# Designing a nanobody against a bacterial aldolase

The target is a putative bacterial 4-hydroxy-4-methyl-2-oxoglutarate aldolase.

Target sequence: MAQFANDTEMFDTMLDKLYASVISDVLDSLGARHQGMRADVRPIYEGAVVVGRAYPVLTADVYKLVDDPYGPEIDAVDSLKPDDVMVVCTQRSTRTCFWGELLSTAARARGARGIVIDGTTRDVAQITKMKFPTFATGIYMVDSAGRSIVIDHGCPVDCGGVLVNPGDIIFGDIDGVVVIPRELEKEVVPLALEKVGKENQVRDELLKGSLLRDAYNKYGVL

Starting nanobody, numbered sequentially along the chain: QVQLVESGGGLVQAGGSLRLSCAASGYIFNTYVMGWFRQAPGKEREGVAAMYPGNGVTLYADSVKGRFTISRDKGKNTVYLQMDSLKPEDTATYYCAASLSYYIKKDVDQWGQGTQVTVSS

Here is the predicted structure of the unmutated complex.
Amino acid sequence: MAQFANDTEMFDTMLDKLYASVISDVLDSLGARHQGMRADVRPIYEGAVVVGRAYPVLTADVYKLVDDPYGPEIDAVDSLKPDDVMVVCTQRSTRTCFWGELLSTAARARGARGIVIDGTTRDVAQITKMKFPTFATGIYMVDSAGRSIVIDHGCPVDCGGVLVNPGDIIFGDIDGVVVIPRELEKEVVPLALEKVGKENQVRDELLKGSLLRDAYNKYGVL
Amino acid sequence: QVQLVESGGGLVQAGGSLRLSCAASGYIFNTYVMGWFRQAPGKEREGVAAMYPGNGVTLYADSVKGRFTISRDKGKNTVYLQMDSLKPEDTATYYCAASLSYYIKKDVDQWGQGTQVTVSS
């Protein structure tokens, strides 16, 4: 069974060897069958891949300019720790973006690995150039002042239809975002590594011309 | 764009030590994953050590754990690789690397030109 000296080593291995779909399949096999975020949660640039510890943030819409409209958001970004992935619940608001280049710069300086937003971002060209992994449901230029405010952070949230607790593992790639509950991570990561090994064997047999039925009966994976 | 210049390579006897330096001409503090790679003749380039931005968490290849240490001097904008208990199999060209991506093994933005390390029996 794989053992890691720290989270950063585990996440480096996960980036190297795993993908969202294999993690999702292992979660299914453990009975955690609802860990995939909605399909509209997408990487905003080609090649974005993220893994890390969830730092959840909750926003709410507001309908007037408020005092210190950025204060709680600034506090949330400044609370990020190495290997964190910010996970944002906007309660499905479409009125404003949550994220941009300056927040990405600040988050990276704290050691964050990326962000997943059930909501929109702006500054896509700048974020792409800086290679800060960003997943969102859309792109929108309109600023949050007077439209949305952070009301809590470091708390459980629903993001993309999945309950995310602080410290859960977030994994995102081109196929989408999956959430590994903290209490399952010691089972999921080794089983996912094992499943990748079997998939490689199945692929090799299929390339030789084996019927899919025969390969499936032999290895039990798809 | 960051430019990287390695120094400190040379010839050393087995069991000895060397310290490699990588001077950066651009801002690397809290922005880049910094790494050291090596390539022996006829072999693929392999990662040796990495340091992540922020509080500087470090990772090492299994073949060098306990013998090599990556570190930095923020004031000099320089990353180091301290290599102790050197073995002949450590003989290689050593490269400094910088990446905006956390997956530095596959996504390097800038390479140094390399410095030769030769470990004799």

Every structure and binding effect described here is computed, not measured.

## The CDR2 and CDR3 loops

The binder's Asn55, in CDR2, rests against target Pro82. What does N55T do?

Prediction: The mutation is predicted to destabilize the complex, so the starting design remains the current lead. Thr55 still meets Pro82, but binder Asn30 leaves target Ala109, and the backbone of binder Leu100 loses its hydrogen bond to target Arg108. The branched threonine may shift how the loops sit.

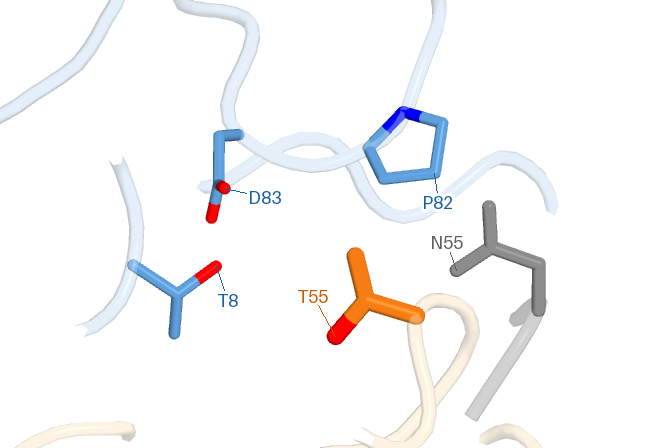
N55T near target Thr8 and Pro82, with the old side chain gray, the new one orange and target residues blue. The close-ups each come from a single predicted structure, whose polar contacts are dashed; the description keeps to bonds found in a majority of the models.

Binder Leu59 touches target Thr8, Glu9 and Asp12, while Leu100, in CDR3, lies against target Arg108, Met130 and Lys131. How does a mutant with L59A and L100F fare?

Prediction: Predicted binding is greatly reduced, and both mutations are dropped. No reliable pose emerges, so contacts cannot show whether the smaller alanine or the bulkier phenylalanine is responsible.

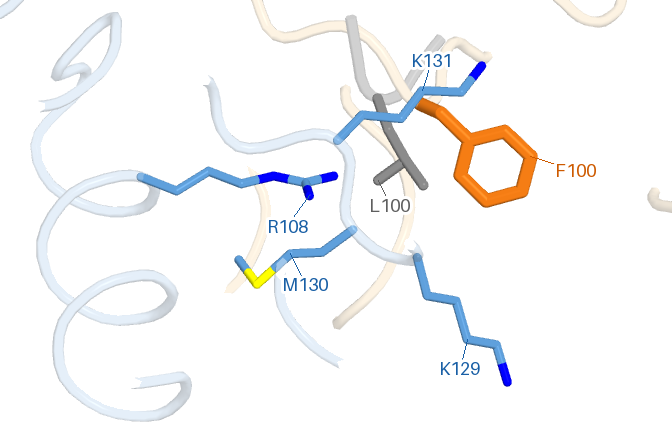
L100F beside target Arg108, Met130 and Lys131.

Binder Tyr103 contacts target Leu15 and Asp16, hydrogen bonding to the latter. What follows from Y103N?

Prediction: This mutation is predicted to stabilize the complex, and the mutant becomes the current lead. Asn103 keeps only Leu15, and binder Leu100 stops packing against target Arg108. However, binder Lys106 now hydrogen bonds to the Asp16 backbone, and binder Tyr52 to target Asp12. Removing the ring may give these polar groups room to approach.

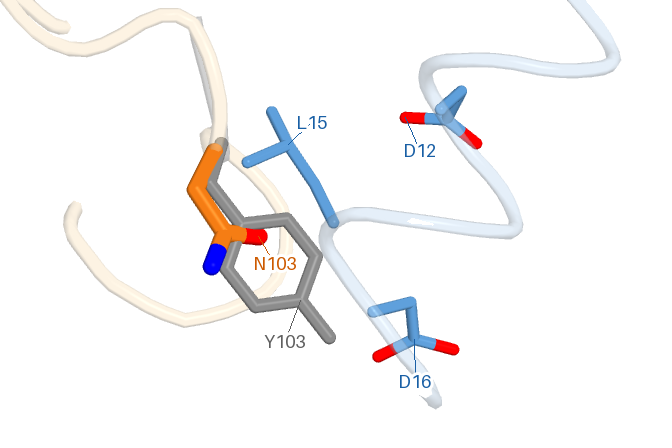
Y103N with target Asp12, Leu15 and Asp16.

What if binder Leu59, spanning target Thr8, Glu9 and Asp12, is made smaller and more polar by L59T?

Prediction: Predicted binding is essentially unchanged, and leucine stays. Thr59 touches only Thr8, and binder Lys105 loses its salt bridge to Asp12, while binder Val57 gains target Pro82. The leucine's wider reach appears dispensable here.

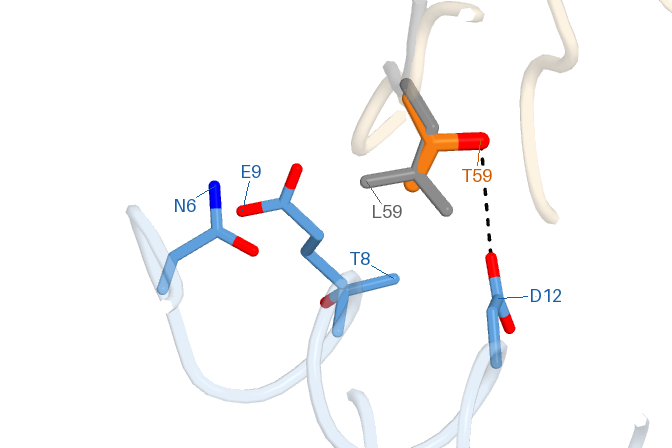
L59T near target Thr8, Glu9 and Asp12.

Binder Tyr52 touches target Thr8 and hydrogen bonds to Asp12. Binder Tyr102 lies against target Arg113 and hydrogen bonds to the Gly111 backbone. What comes of Y52N with Y102H?

Prediction: The pair is predicted to destabilize the complex strongly and is discarded. Asn52 only grazes Thr8 and Asp12, and His102 keeps Arg113 without the hydrogen bond. The shorter side chains probably lack the necessary reach, though their effects cannot be separated.

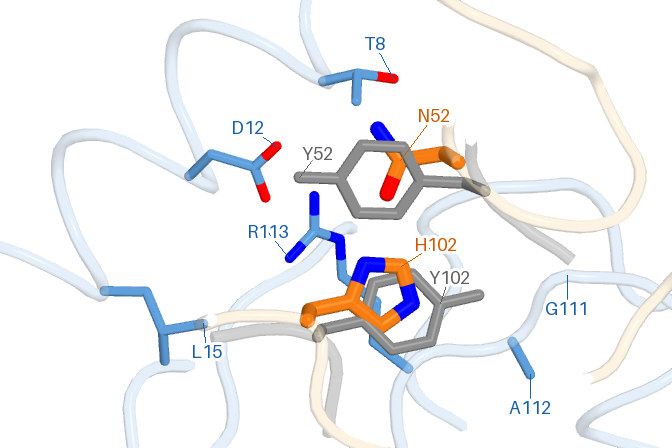
Y52N and Y102H with target Thr8, Asp12, Gly111 and Arg113.

Binder Gly54 just brushes target Ala109, and binder Asn103 sits against target Leu15. How do G54A and N103R affect the complex?

Prediction: Predicted binding is improved, and both mutations enter the current lead. Ala54 lightly contacts target Pro82, Arg110 and Gly111, while Arg103 reaches target Val49. Binder Asn55 gains a hydrogen bond to target Thr8 and binder Ser101 meets target Lys131, although a few other contacts lapse. Either larger side chain could be filling unused space.

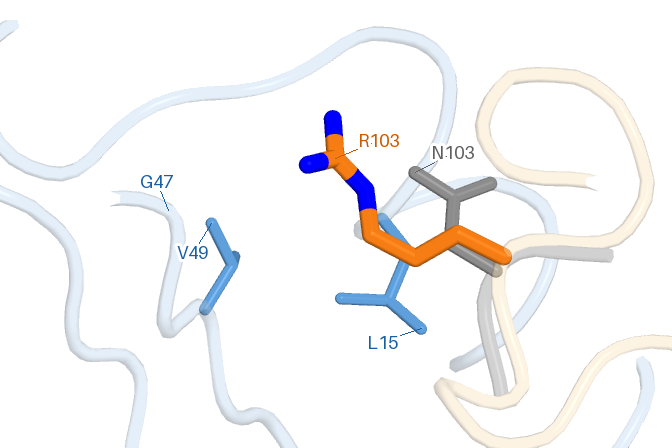
N103R beside target Leu15, Gly47 and Val49.

## Around the target's acidic helix and Lys131

Binder Leu59 now touches target Glu9 and Asp12, and binder Asp109 forms a salt bridge with target Lys131. What happens with L59Y and D109T?

Prediction: Predicted binding is sharply reduced, so the current lead stands. The mutant has no dependable pose to inspect. Threonine cannot supply the charge for a salt bridge, but the tyrosine's bulk could also be to blame.

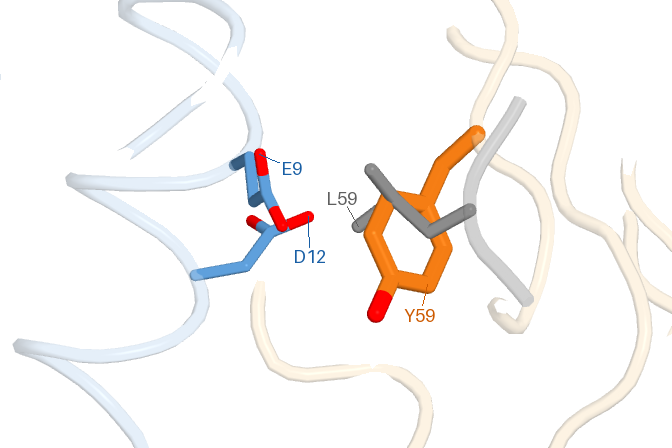
L59Y near target Glu9 and Asp12.

Binder Tyr52 still contacts target Thr8 and Asp12, while binder Lys105 rests on target Asp16. What is the effect of Y52L with K105R?

Prediction: Predicted binding stays about the same, and the mutant is set aside. Leu52 keeps Thr8 but cannot hydrogen bond to Asp12, which instead forms a salt bridge with Arg105. The recently gained contacts of binder Asn55 and Ser101 disappear. Gains and losses may cancel.

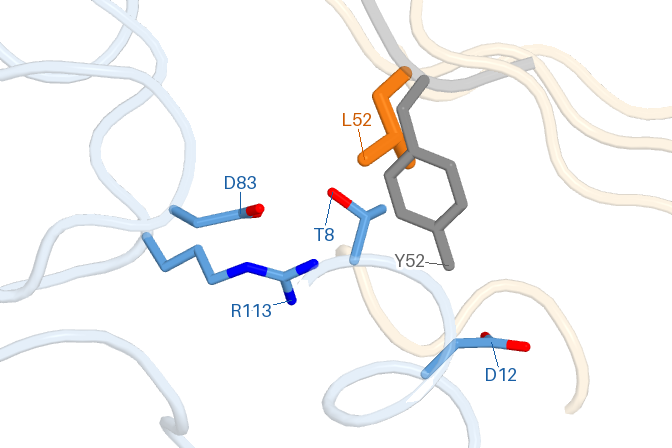
Y52L with target Thr8, Asp12, Asp83 and Arg113.

Binder Asp107 also forms a salt bridge with target Lys131. What if D107N accompanies L59I, which alters the leucine lying against target Glu9 and Asp12?

Prediction: Together they are predicted to destabilize the complex, and neither is kept. Ile59 touches only Glu9, Asn107 holds Lys131 by a hydrogen bond, and binder Lys106 loses its bond to the backbone of target Asp16. Since L59T is tolerated, the missing charge is the likelier cause, though it is not tested alone.

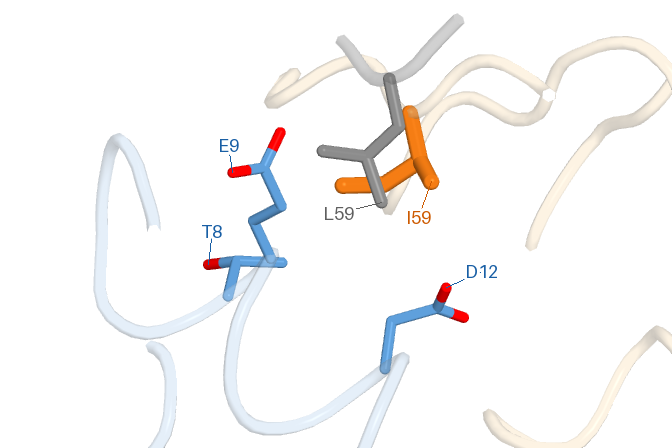
L59I beside target Thr8, Glu9 and Asp12.

With binder Lys105 against target Asp16 and binder Asp109 paired with target Lys131, how do K105Y and D109W fare?

Prediction: A large drop in predicted binding leaves the current lead in place. The binder cannot be positioned with confidence, so its contacts offer no explanation. Bulky aromatic rings may be poor substitutes for charges that complement the target.

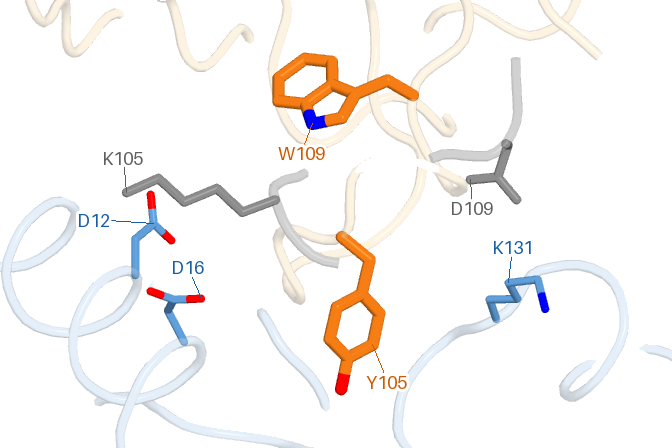
K105Y and D109W with target Asp12, Asp16 and Lys131.

## Binder position 54 and the CDR3 face

Binder Ala54 skims target Pro82, Arg110 and Gly111, and binder Lys105 touches target Asp16. What do A54V and K105R do together?

Prediction: They are predicted to stabilize the complex, making this mutant the current lead. Val54 settles against Arg110 and Gly111, while Arg105 keeps Asp16 and adds a salt bridge to target Asp12. Binder Asp109 also gains packing against target Lys131. Valine's extra carbons and arginine's broad charged tip may both contribute.

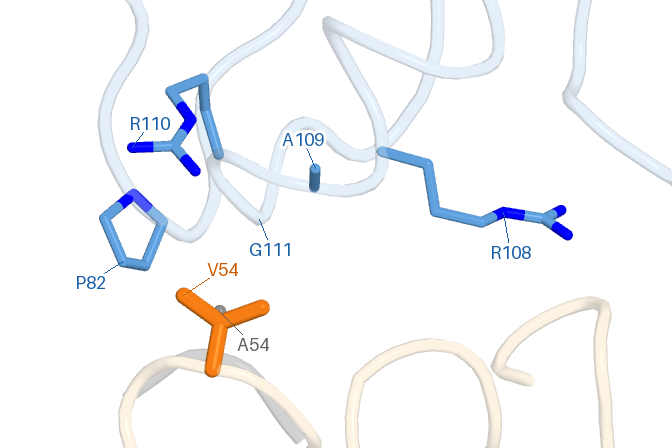
A54V near target Pro82, Arg110 and Gly111.

Target Lys131 touches binder Ser101 and pairs with the charge of binder Asp107. How does the complex respond to S101I and D107Q?

Prediction: Predicted binding is much reduced, and the mutations are dropped. Ile101 retains the contact, but Gln107 hardly reaches the lysine. Target Arg108 also loses its contact with binder Thr31 and its hydrogen bond to binder Leu100. Lost charge would fit the earlier D107N mutant, although isoleucine could also displace the loop.

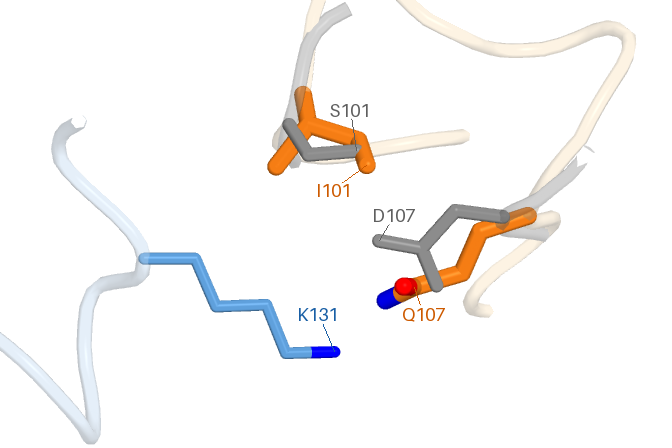
S101I and D107Q around target Lys131.

Binder Tyr102 leans on target Arg113, and binder Arg105 engages target Asp12 and Asp16. What results from Y102R with R105T?

Prediction: This combination is predicted to destabilize the complex severely and is not adopted. Arg102 takes over the Asp12 salt bridge but sits close to the positive Arg113, while Thr105 hydrogen bonds to Asp16. The same two contacts with target Arg108 are lost. Charge repulsion may be part of the cost.

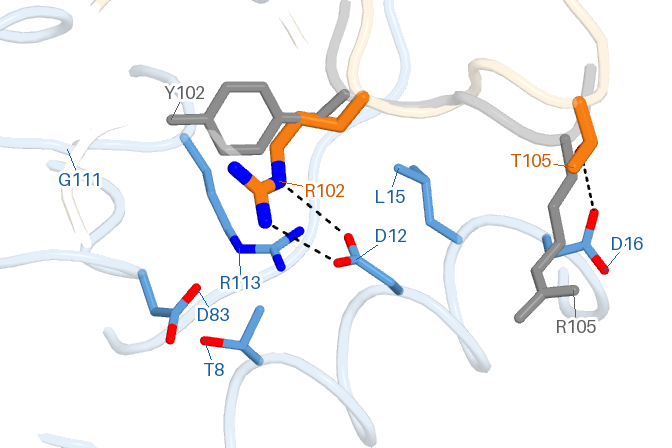
Y102R and R105T with target Asp12, Asp16 and Arg113.

Binder Val54 fits against target Arg110 and Gly111, and binder Asp109 forms its salt bridge with target Lys131. What about V54Y with D109L?

Prediction: The current lead is retained, because predicted binding falls steeply. With no trustworthy pose, the cause is uncertain. Tyrosine may be too large for position 54, and leucine removes a negative charge beside Lys131.

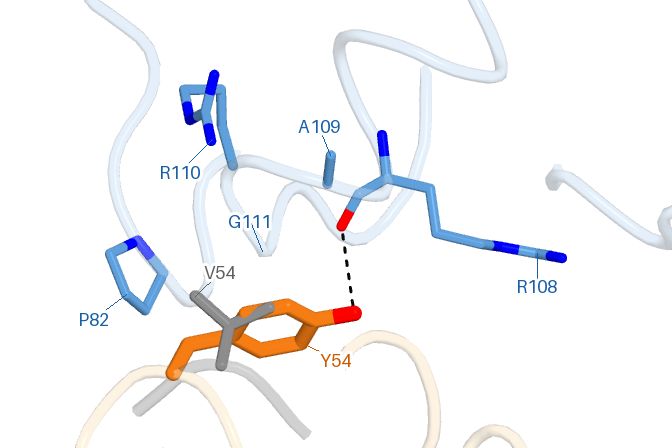
V54Y beside target Pro82, Arg110 and Gly111.

Binder Tyr102 contacts target Arg113, while binder Arg105 spans target Asp12 and Asp16. Where do Y102Q and R105F leave the complex?

Prediction: Predicted binding is greatly reduced, and neither mutation is carried forward. Gln102 still touches Arg113, but Phe105 scarcely meets Asp12, and binder Arg103 leaves target Val49. A nonpolar ring probably suits this acidic patch poorly, and losing the tyrosine may add to the damage.

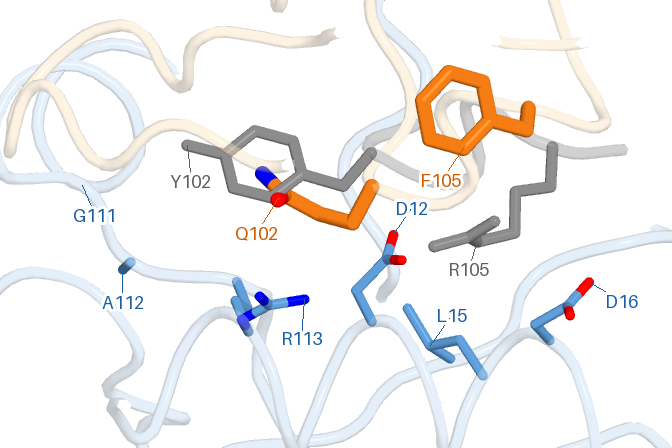
Y102Q and R105F with target Asp12, Asp16 and Arg113.

## The whole interface

The best design carries Val54, Arg103 and Arg105, and its predicted binding is greatly improved over the start.

Final sequence: QVQLVESGGGLVQAGGSLRLSCAASGYIFNTYVMGWFRQAPGKEREGVAAMYPVNGVTLYADSVKGRFTISRDKGKNTVYLQMDSLKPEDTATYYCAASLSYRIRKDVDQWGQGTQVTVSS

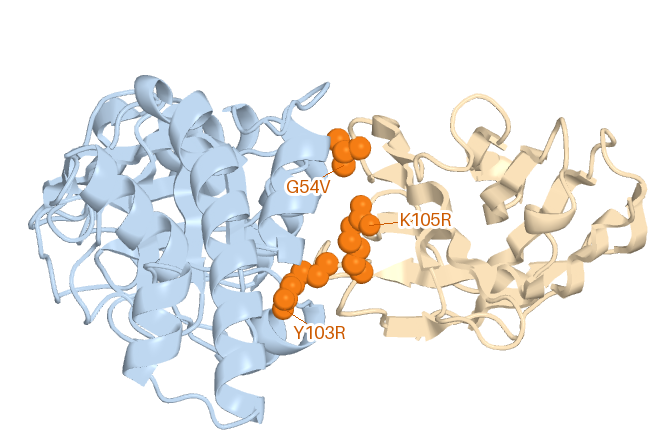
The final complex, with the target pale blue, the binder pale orange and the side chains changed by G54V, Y103R and K105R as orange spheres.

The predictions favor a binder that matches two oppositely charged patches. Target Asp12 and Asp16 are met by the binder's basic Arg105 and Lys106 and by a hydrogen bond from Tyr52. Target Lys131 is met by the binder's acidic Asp107 and Asp109. Every mutant lacking either aspartate has reduced predicted binding, though each also carries another mutation.

Elsewhere on the binder, the favored design has a modest hydrophobic side chain at 54 against target Arg110 and Gly111, and a long one at 103 reaching target Leu15 and Val49. It keeps Asn55 by target Thr8 and Pro82, Leu100 by target Arg108 and Lys131, and the ring of Tyr102 on target Arg113. Position 59 accepts leucine or threonine.

The predictions argue against threonine at binder position 55. On the less certain evidence of paired mutations, they also discourage neutralizing 107 or 109, replacing Tyr102, and placing aromatic rings at 54, 59, 100 or 105.